# Reading a nanobody interface on a lupin S1 protein

The target is the plant self-incompatibility S1 protein from Lupinus albus.

Target sequence: MCSSNKGRVLLLLLVLACLNSSPNHEAEAINILSIVIHNNLPSGSQFYFTSDLVKDKYFLQPGQTFGKLANFEARDCTMVYNYVCAKLFLYDPKTDSGHNKVFWSVRKDGIYRSWDDSNWEKKTGWDSTC

The site lies mainly on beta strands. One runs from Gly63 to Leu69, with the loop residue Tyr58 nearby, and others carry Ser34, Val36, Lys101 and Phe103. The binder is a 123-residue nanobody, numbered sequentially along its chain rather than by an antibody scheme.

Starting nanobody: QVQLVESGGGLVQAGGSLRLSCAASGRTFSIFAMGWFRQAPGKERESVAAITLEYGLTHYADSVKGRFTISRDNSKNTVYLQMNSLKPEDTAVYYCAADLEFNSGRWVNPDYWGQGTQVTVSS

All the structures and effects here come from a prediction model, not from measurement, so real binding could differ. Each mutant is made from the current lead, the best design so far, and compared with it.

## CDR1, CDR2 and the face of the strands

The first mutant carries Thr52→Ser in CDR2, and by the model it is much more likely to bind than the starting design. Neither side chain makes steady contact with the target, but the pose shifts. The binder's Glu54 now packs against the target's Lys101 and forms a salt bridge with it, while the binder's Phe102 stops packing on Gly67. Losing a methyl group may let CDR2 settle differently, so the benefit looks indirect. This mutant becomes the current lead.

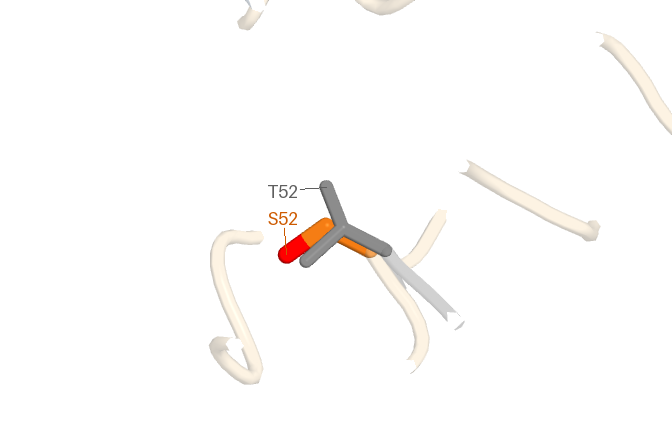
Thr52→Ser, with the old side chain gray and the new one orange; target residues, blue in the close-ups, are too distant to appear here. These views use one predicted model apiece and draw its polar contacts as dashes; the text goes by what most predictions agree on, which may be fewer bonds.

Thr28→His in CDR1, together with Glu101→Asn in CDR3, makes binding far less likely, and the model finds no reliable pose. In the lead, Thr28 only grazes the target's Glu26, whereas Glu101 packs on the target's Phe66 and Lys68 and pairs with that lysine's charge. Neutral asparagine cannot form a salt bridge, which makes it the natural suspect, though this mutant cannot separate the two changes.

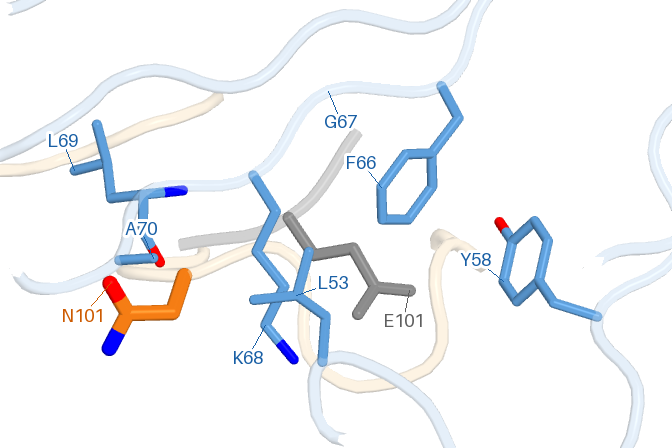
Glu101→Asn laid onto the earlier pose, near target residues including Tyr58, Phe66 and Lys68.

With Phe32→Leu in CDR1, the predicted chance of binding falls sharply. The phenylalanine lies against the target's Gly67, Lys68 and Leu69, and with leucine the complex cannot be placed with confidence. Glycine has no side chain, so it leaves a flat patch that a ring can cover. Leucine is hydrophobic too, but probably the wrong shape.

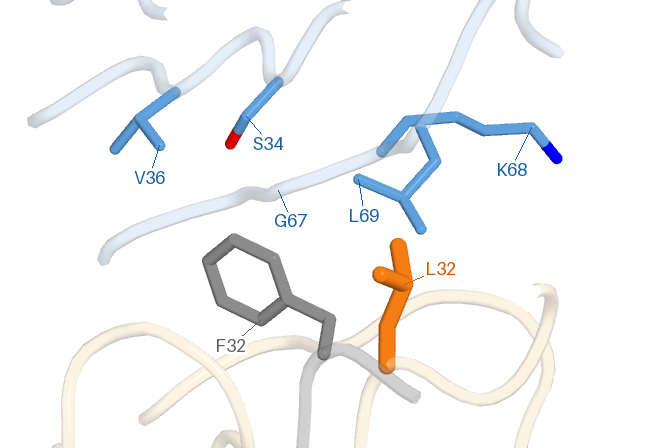
Phe32→Leu beside the target's Val36, Gly67, Lys68 and Leu69.

Pairing Tyr55→Trp in CDR2 with Arg106→Phe in CDR3 gives a mutant that the model finds much less likely to bind. Tyr55 hydrogen-bonds to the target's Ser34 and packs on Ser34, Val36, Lys101 and Phe103, while Arg106 just brushes Tyr58 and Phe59. No convincing pose remains. Tryptophan is bulkier and lacks tyrosine's hydroxyl, but either change could be responsible.

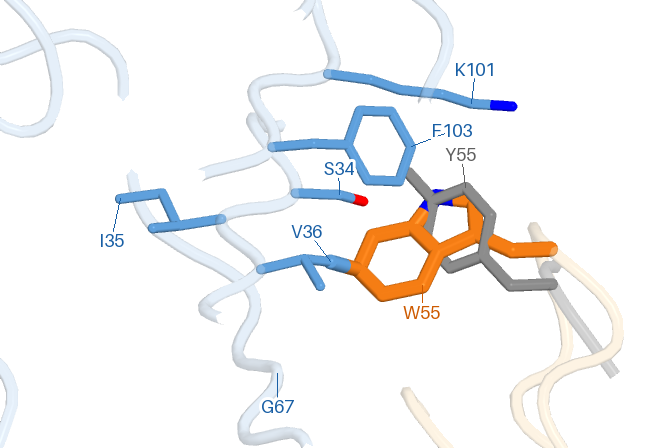
Tyr55→Trp among the target's Ser34, Val36, Lys101 and Phe103.

## CDR3 along the target's Thr65 strand

Ser104→Thr plus Asn109→Asp, both in CDR3, is more likely to bind according to the model, and becomes the current lead. Like serine, Thr104 packs on the target's Thr65 and hydrogen-bonds to its backbone through both main chain and side chain. Position 109 has no steady target contact before or after. Threonine keeps the hydroxyl and favors extended backbones, which may help, but the contacts are unchanged and neither change can be credited alone.

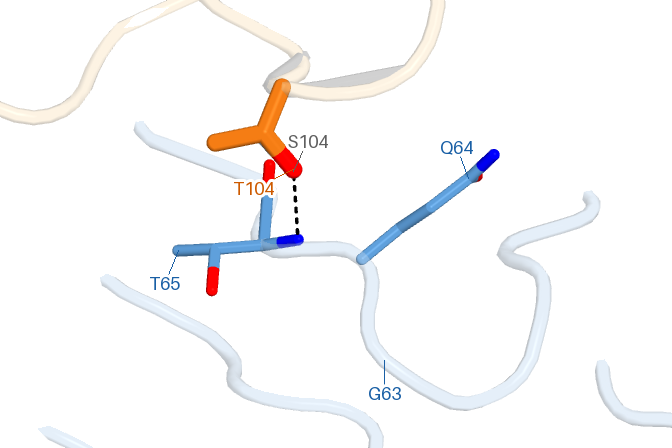
Ser104→Thr next to the target's Gly63, Gln64 and Thr65.

Next is Trp107→Phe in CDR3, which leaves this lead far less likely to bind in the prediction, with no dependable pose. Trp107 has no steady contact with the target, so the contacts do not explain the result.

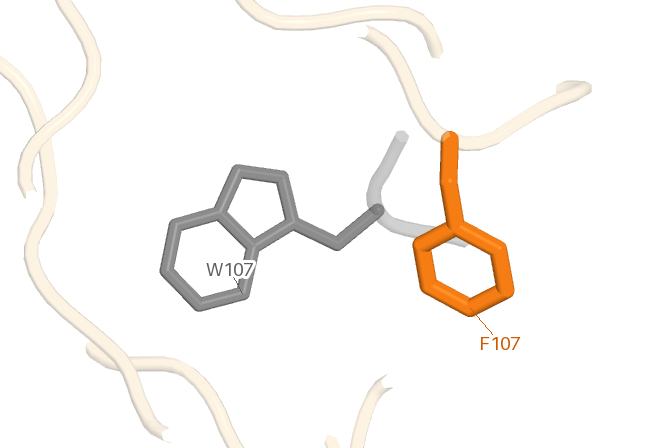
Trp107→Phe laid onto the earlier pose, with no target residue near enough to draw.

The model also assesses Asn103→Leu in CDR3, and binding becomes much less likely. Asn103 hydrogen-bonds to the target's Tyr58, while the leucine mutant has no well-defined pose. The two side chains are similar in size, but leucine has no polar group, which suggests that the amide's hydrogen bonding matters here.

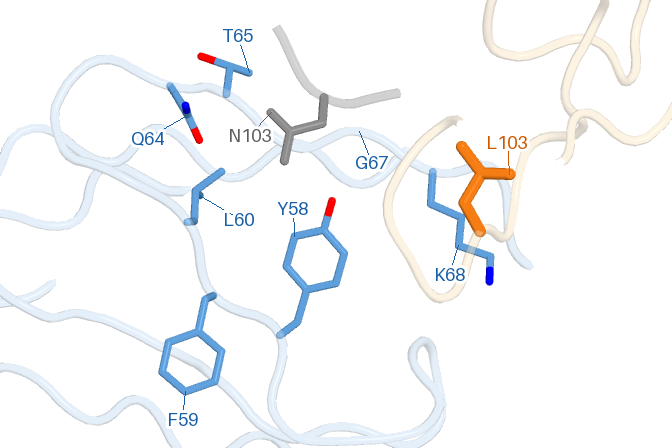
Asn103→Leu laid onto the earlier pose, near target residues including Tyr58, Leu60 and Gln64.

Changing the CDR3 neighbors Thr104→Asn and Gly105→Ser greatly lowers the modelled likelihood of binding, and the placement becomes uncertain. In the lead, Thr104 holds the backbone of the target's Thr65, and Gly105 lightly touches Gln64. Asparagine puts its polar atoms farther out than threonine does, and serine restricts a backbone that glycine leaves flexible. Either could upset the loop.

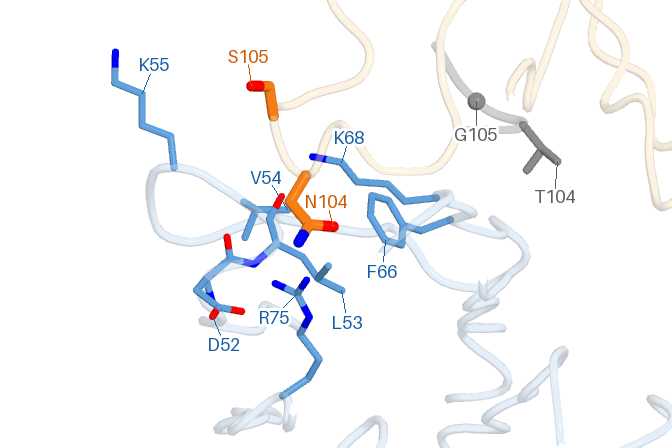
Thr104→Asn and Gly105→Ser laid onto the earlier pose, with target residues including Leu53, Val54, Phe66 and Lys68.

## Side chains around the target's Val36 and Lys68

Tyr55→Arg, made alone, is much less likely to bind by the model. The tyrosine's hydrogen bond to the target's Ser34 and its packing on Val36, Lys101 and Phe103 give way to no trustworthy pose. A flexible, charged chain is probably a poor substitute for a ring on this partly hydrophobic patch, and it would put a positive charge beside Lys101.

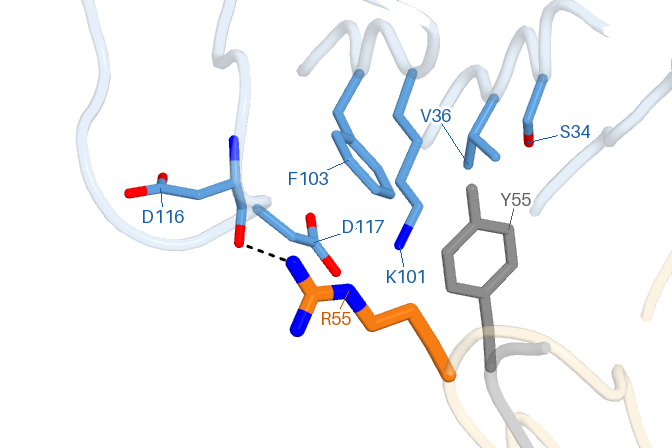
Tyr55→Arg with the target's Ser34, Val36, Lys101, Phe103, Asp116 and Asp117.

For the binder's Glu101→Leu, the model again makes binding far less likely and cannot settle on a pose. Leucine could in principle pack on the target's Phe66, as glutamate does, but it cannot form the salt bridge with Lys68. Both replacements so far remove the charge, and this one is tested alone, so the charge pair appears important.

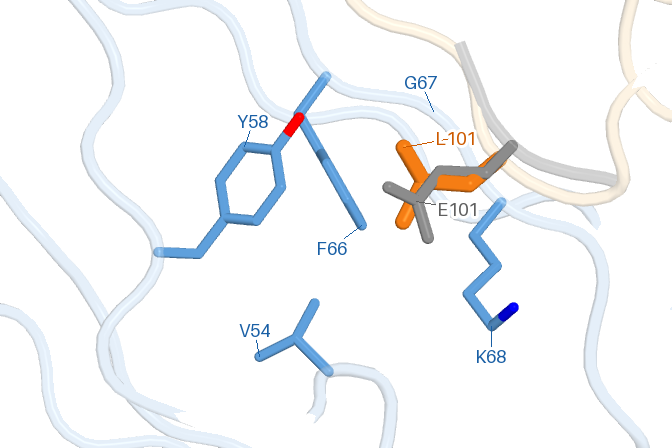
Glu101→Leu near the target's Tyr58, Phe66 and Lys68.

A mutant combining Phe32→Trp and Tyr55→Gln has a much lower predicted chance of binding. In the lead, Phe32 covers the target's Val36 as well as Gly67 to Leu69, and Tyr55 meets Val36 too while bonding to Ser34. With one ring enlarged and the other removed, no reliable pose is found, and the blame cannot be divided.

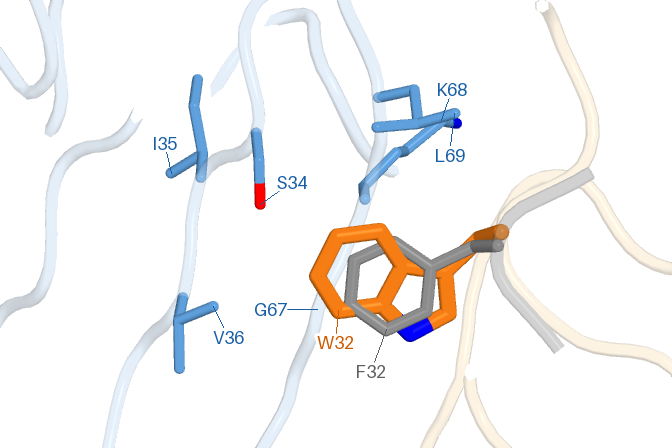
Phe32→Trp beside the target's Ser34, Val36, Gly67, Lys68 and Leu69.

## The target's Leu69 and the surrounding surface

Leu100→Pro in CDR3 makes the nanobody more likely to bind in the model, and this mutant takes over as the current lead. The backbone hydrogen bond to the target's Leu69 stays, although the side-chain packing on Leu69 goes, as does the packing of the binder's Glu54 on the target's Lys101. Added contact therefore does not explain the gain. Proline restricts the backbone and may hold CDR3 in a shape suited to pairing with the strand.

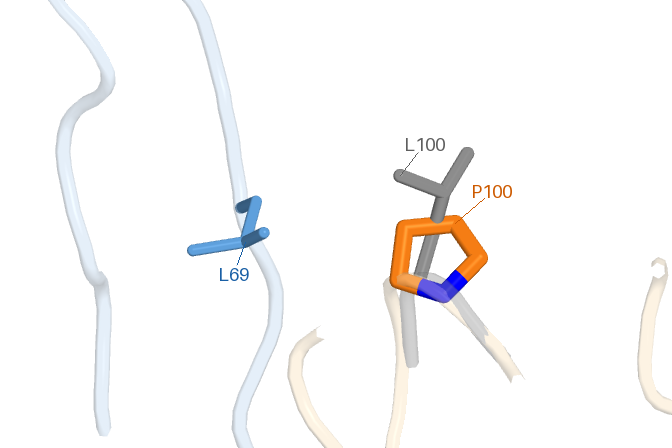
Leu100→Pro next to the target's Leu69.

Ser30→Asn in CDR1 leaves the predicted likelihood of binding about the same. Serine only skims the target's Leu69, whereas asparagine reaches the target's Asn31, packing on it and forming a hydrogen bond. An exposed hydrogen bond may do little more than replace one with water. The change is not kept.

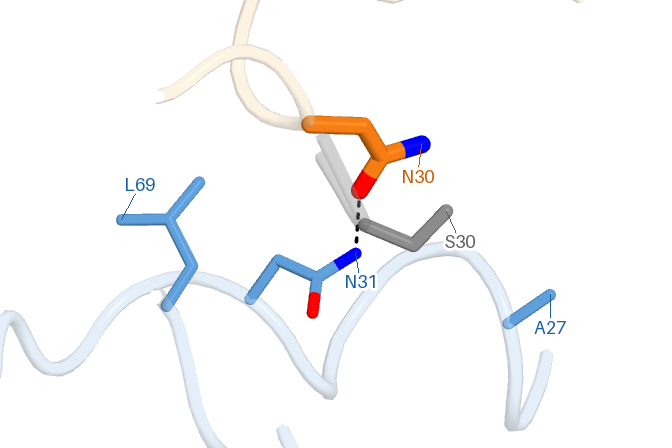
Ser30→Asn near the target's Ala27, Asn31 and Leu69.

On its own, Tyr55→Gln is less likely to bind than the current lead, by the model. Glutamine still packs on the target's Phe103, but loses the hydrogen bond to Ser34 and the packing on Ser34, Val36 and Lys101. The ring seems to provide both breadth of contact and a well-placed hydroxyl, which a slim polar chain cannot match.

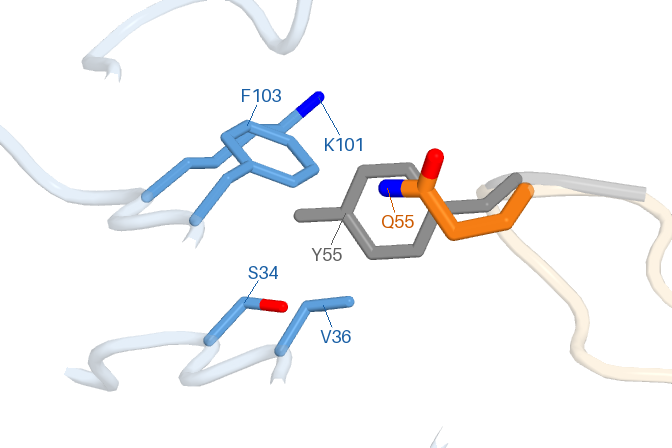
Tyr55→Gln among the target's Ser34, Val36, Lys101 and Phe103.

Trp107→Phe returns, now on the lead containing Pro100, and is about as likely to bind as that lead in the prediction. Neither ring makes steady target contact, and the change is not carried forward. The only sequence difference from the earlier attempt is Pro100, so a stiffer loop may depend less on the tryptophan, though the contacts cannot confirm that.

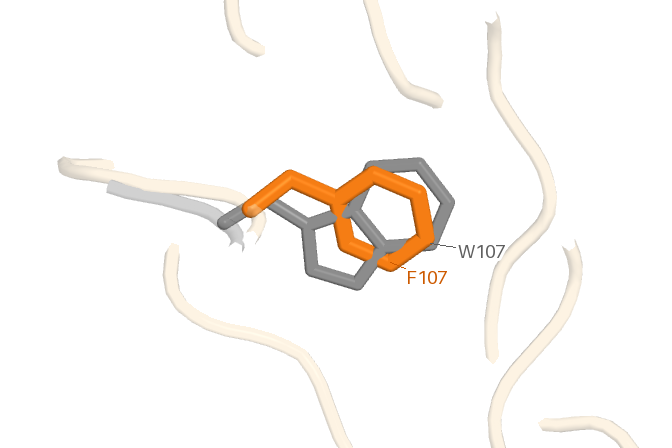
Trp107→Phe, with no target residue close enough to be shown.

## The target stretch from Gln64 to Leu69

Gly105→Tyr in CDR3 produces a mutant that the model considers much less likely to bind. Tyrosine packs on the target's Gln64, which glycine hardly reaches, and the binder's Glu54 regains its packing on the target's Lys101. These extra contacts do not account for the decline. Possibly the loop needs a backbone shape here that glycine adopts most easily.

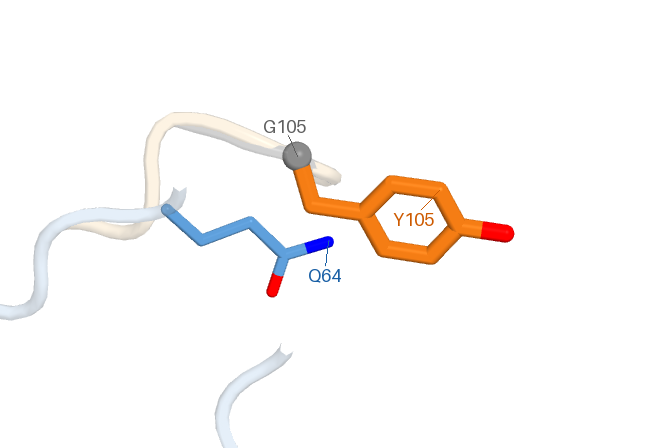
Gly105→Tyr beside the target's Gln64, with the old binder laid onto the new pose.

After Phe32→Lys, modelled binding is far less likely. Lysine hydrogen-bonds to the target's Ser34 and still packs on Leu69, but gives up Val36, Gly67 and Lys68. The pose shifts, and the binder's Tyr55 loses its hold on the target's Ser34 and Lys101. As with leucine, the missing flat ring is a likely cause, and here the disturbance spreads to CDR2.

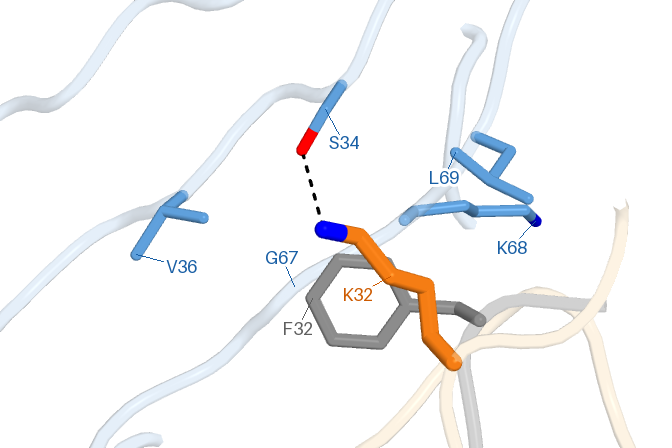
Phe32→Lys among the target's Ser34, Val36, Gly67, Lys68 and Leu69.

Thr104→Leu sharply reduces the predicted chance of binding, leaving no clear pose. Threonine hydrogen-bonds to the backbone of the target's Thr65 through both main chain and side chain. Leucine is larger and has no hydroxyl. Since serine and threonine both hold this contact and the asparagine-containing mutant loses its pose, a short hydroxyl side chain seems to fit best.

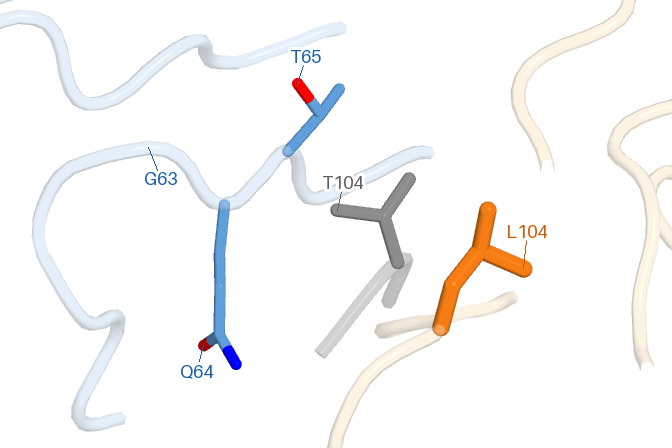
Thr104→Leu next to the target's Gly63, Gln64 and Thr65.

## The whole interface

The best design overall carries Thr52→Ser, Leu100→Pro, Ser104→Thr and Asn109→Asp. By the model it is much more likely to bind than the starting nanobody, and its interface is predicted with confidence.

Final nanobody: QVQLVESGGGLVQAGGSLRLSCAASGRTFSIFAMGWFRQAPGKERESVAAISLEYGLTHYADSVKGRFTISRDNSKNTVYLQMNSLKPEDTAVYYCAADPEFNTGRWVDPDYWGQGTQVTVSS

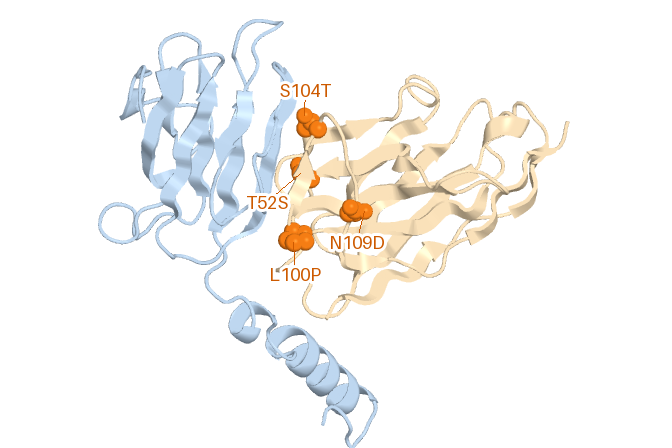
The final complex, with the target pale blue, the binder pale orange and the side chains that differ from the start as orange spheres.

The predictions favor a CDR3 that runs along the target's strand, with backbone hydrogen bonds from binder positions 100, 102 and 104 to Leu69, Gly67 and Thr65. Along that loop they prefer proline at 100, a glutamate at 101 facing Lys68, an asparagine at 103 for Tyr58, a small hydroxyl side chain at 104 and glycine at 105.

Beside the loop, they favor two aromatic residues on the binder. Phe32 covers the target's Val36 and Gly67 to Leu69, while Tyr55 spans Val36, Lys101 and Phe103 and bonds to Ser34. Serine at binder position 52 goes with a pose in which Glu54 forms a salt bridge to the target's Lys101. At the rim, the binder's Phe29 packs on Glu28 and Ile32, and its Leu57 on Thr65, though neither is tested.

The predictions argue against swapping those two aromatics for aliphatic or flexible polar chains, removing the charge opposite Lys68, or placing bulky hydrophobic groups at binder positions 103 to 105. An extra contact alone is no reason to keep a change, since the favored ones here seem to work by positioning the loops that already hold the target.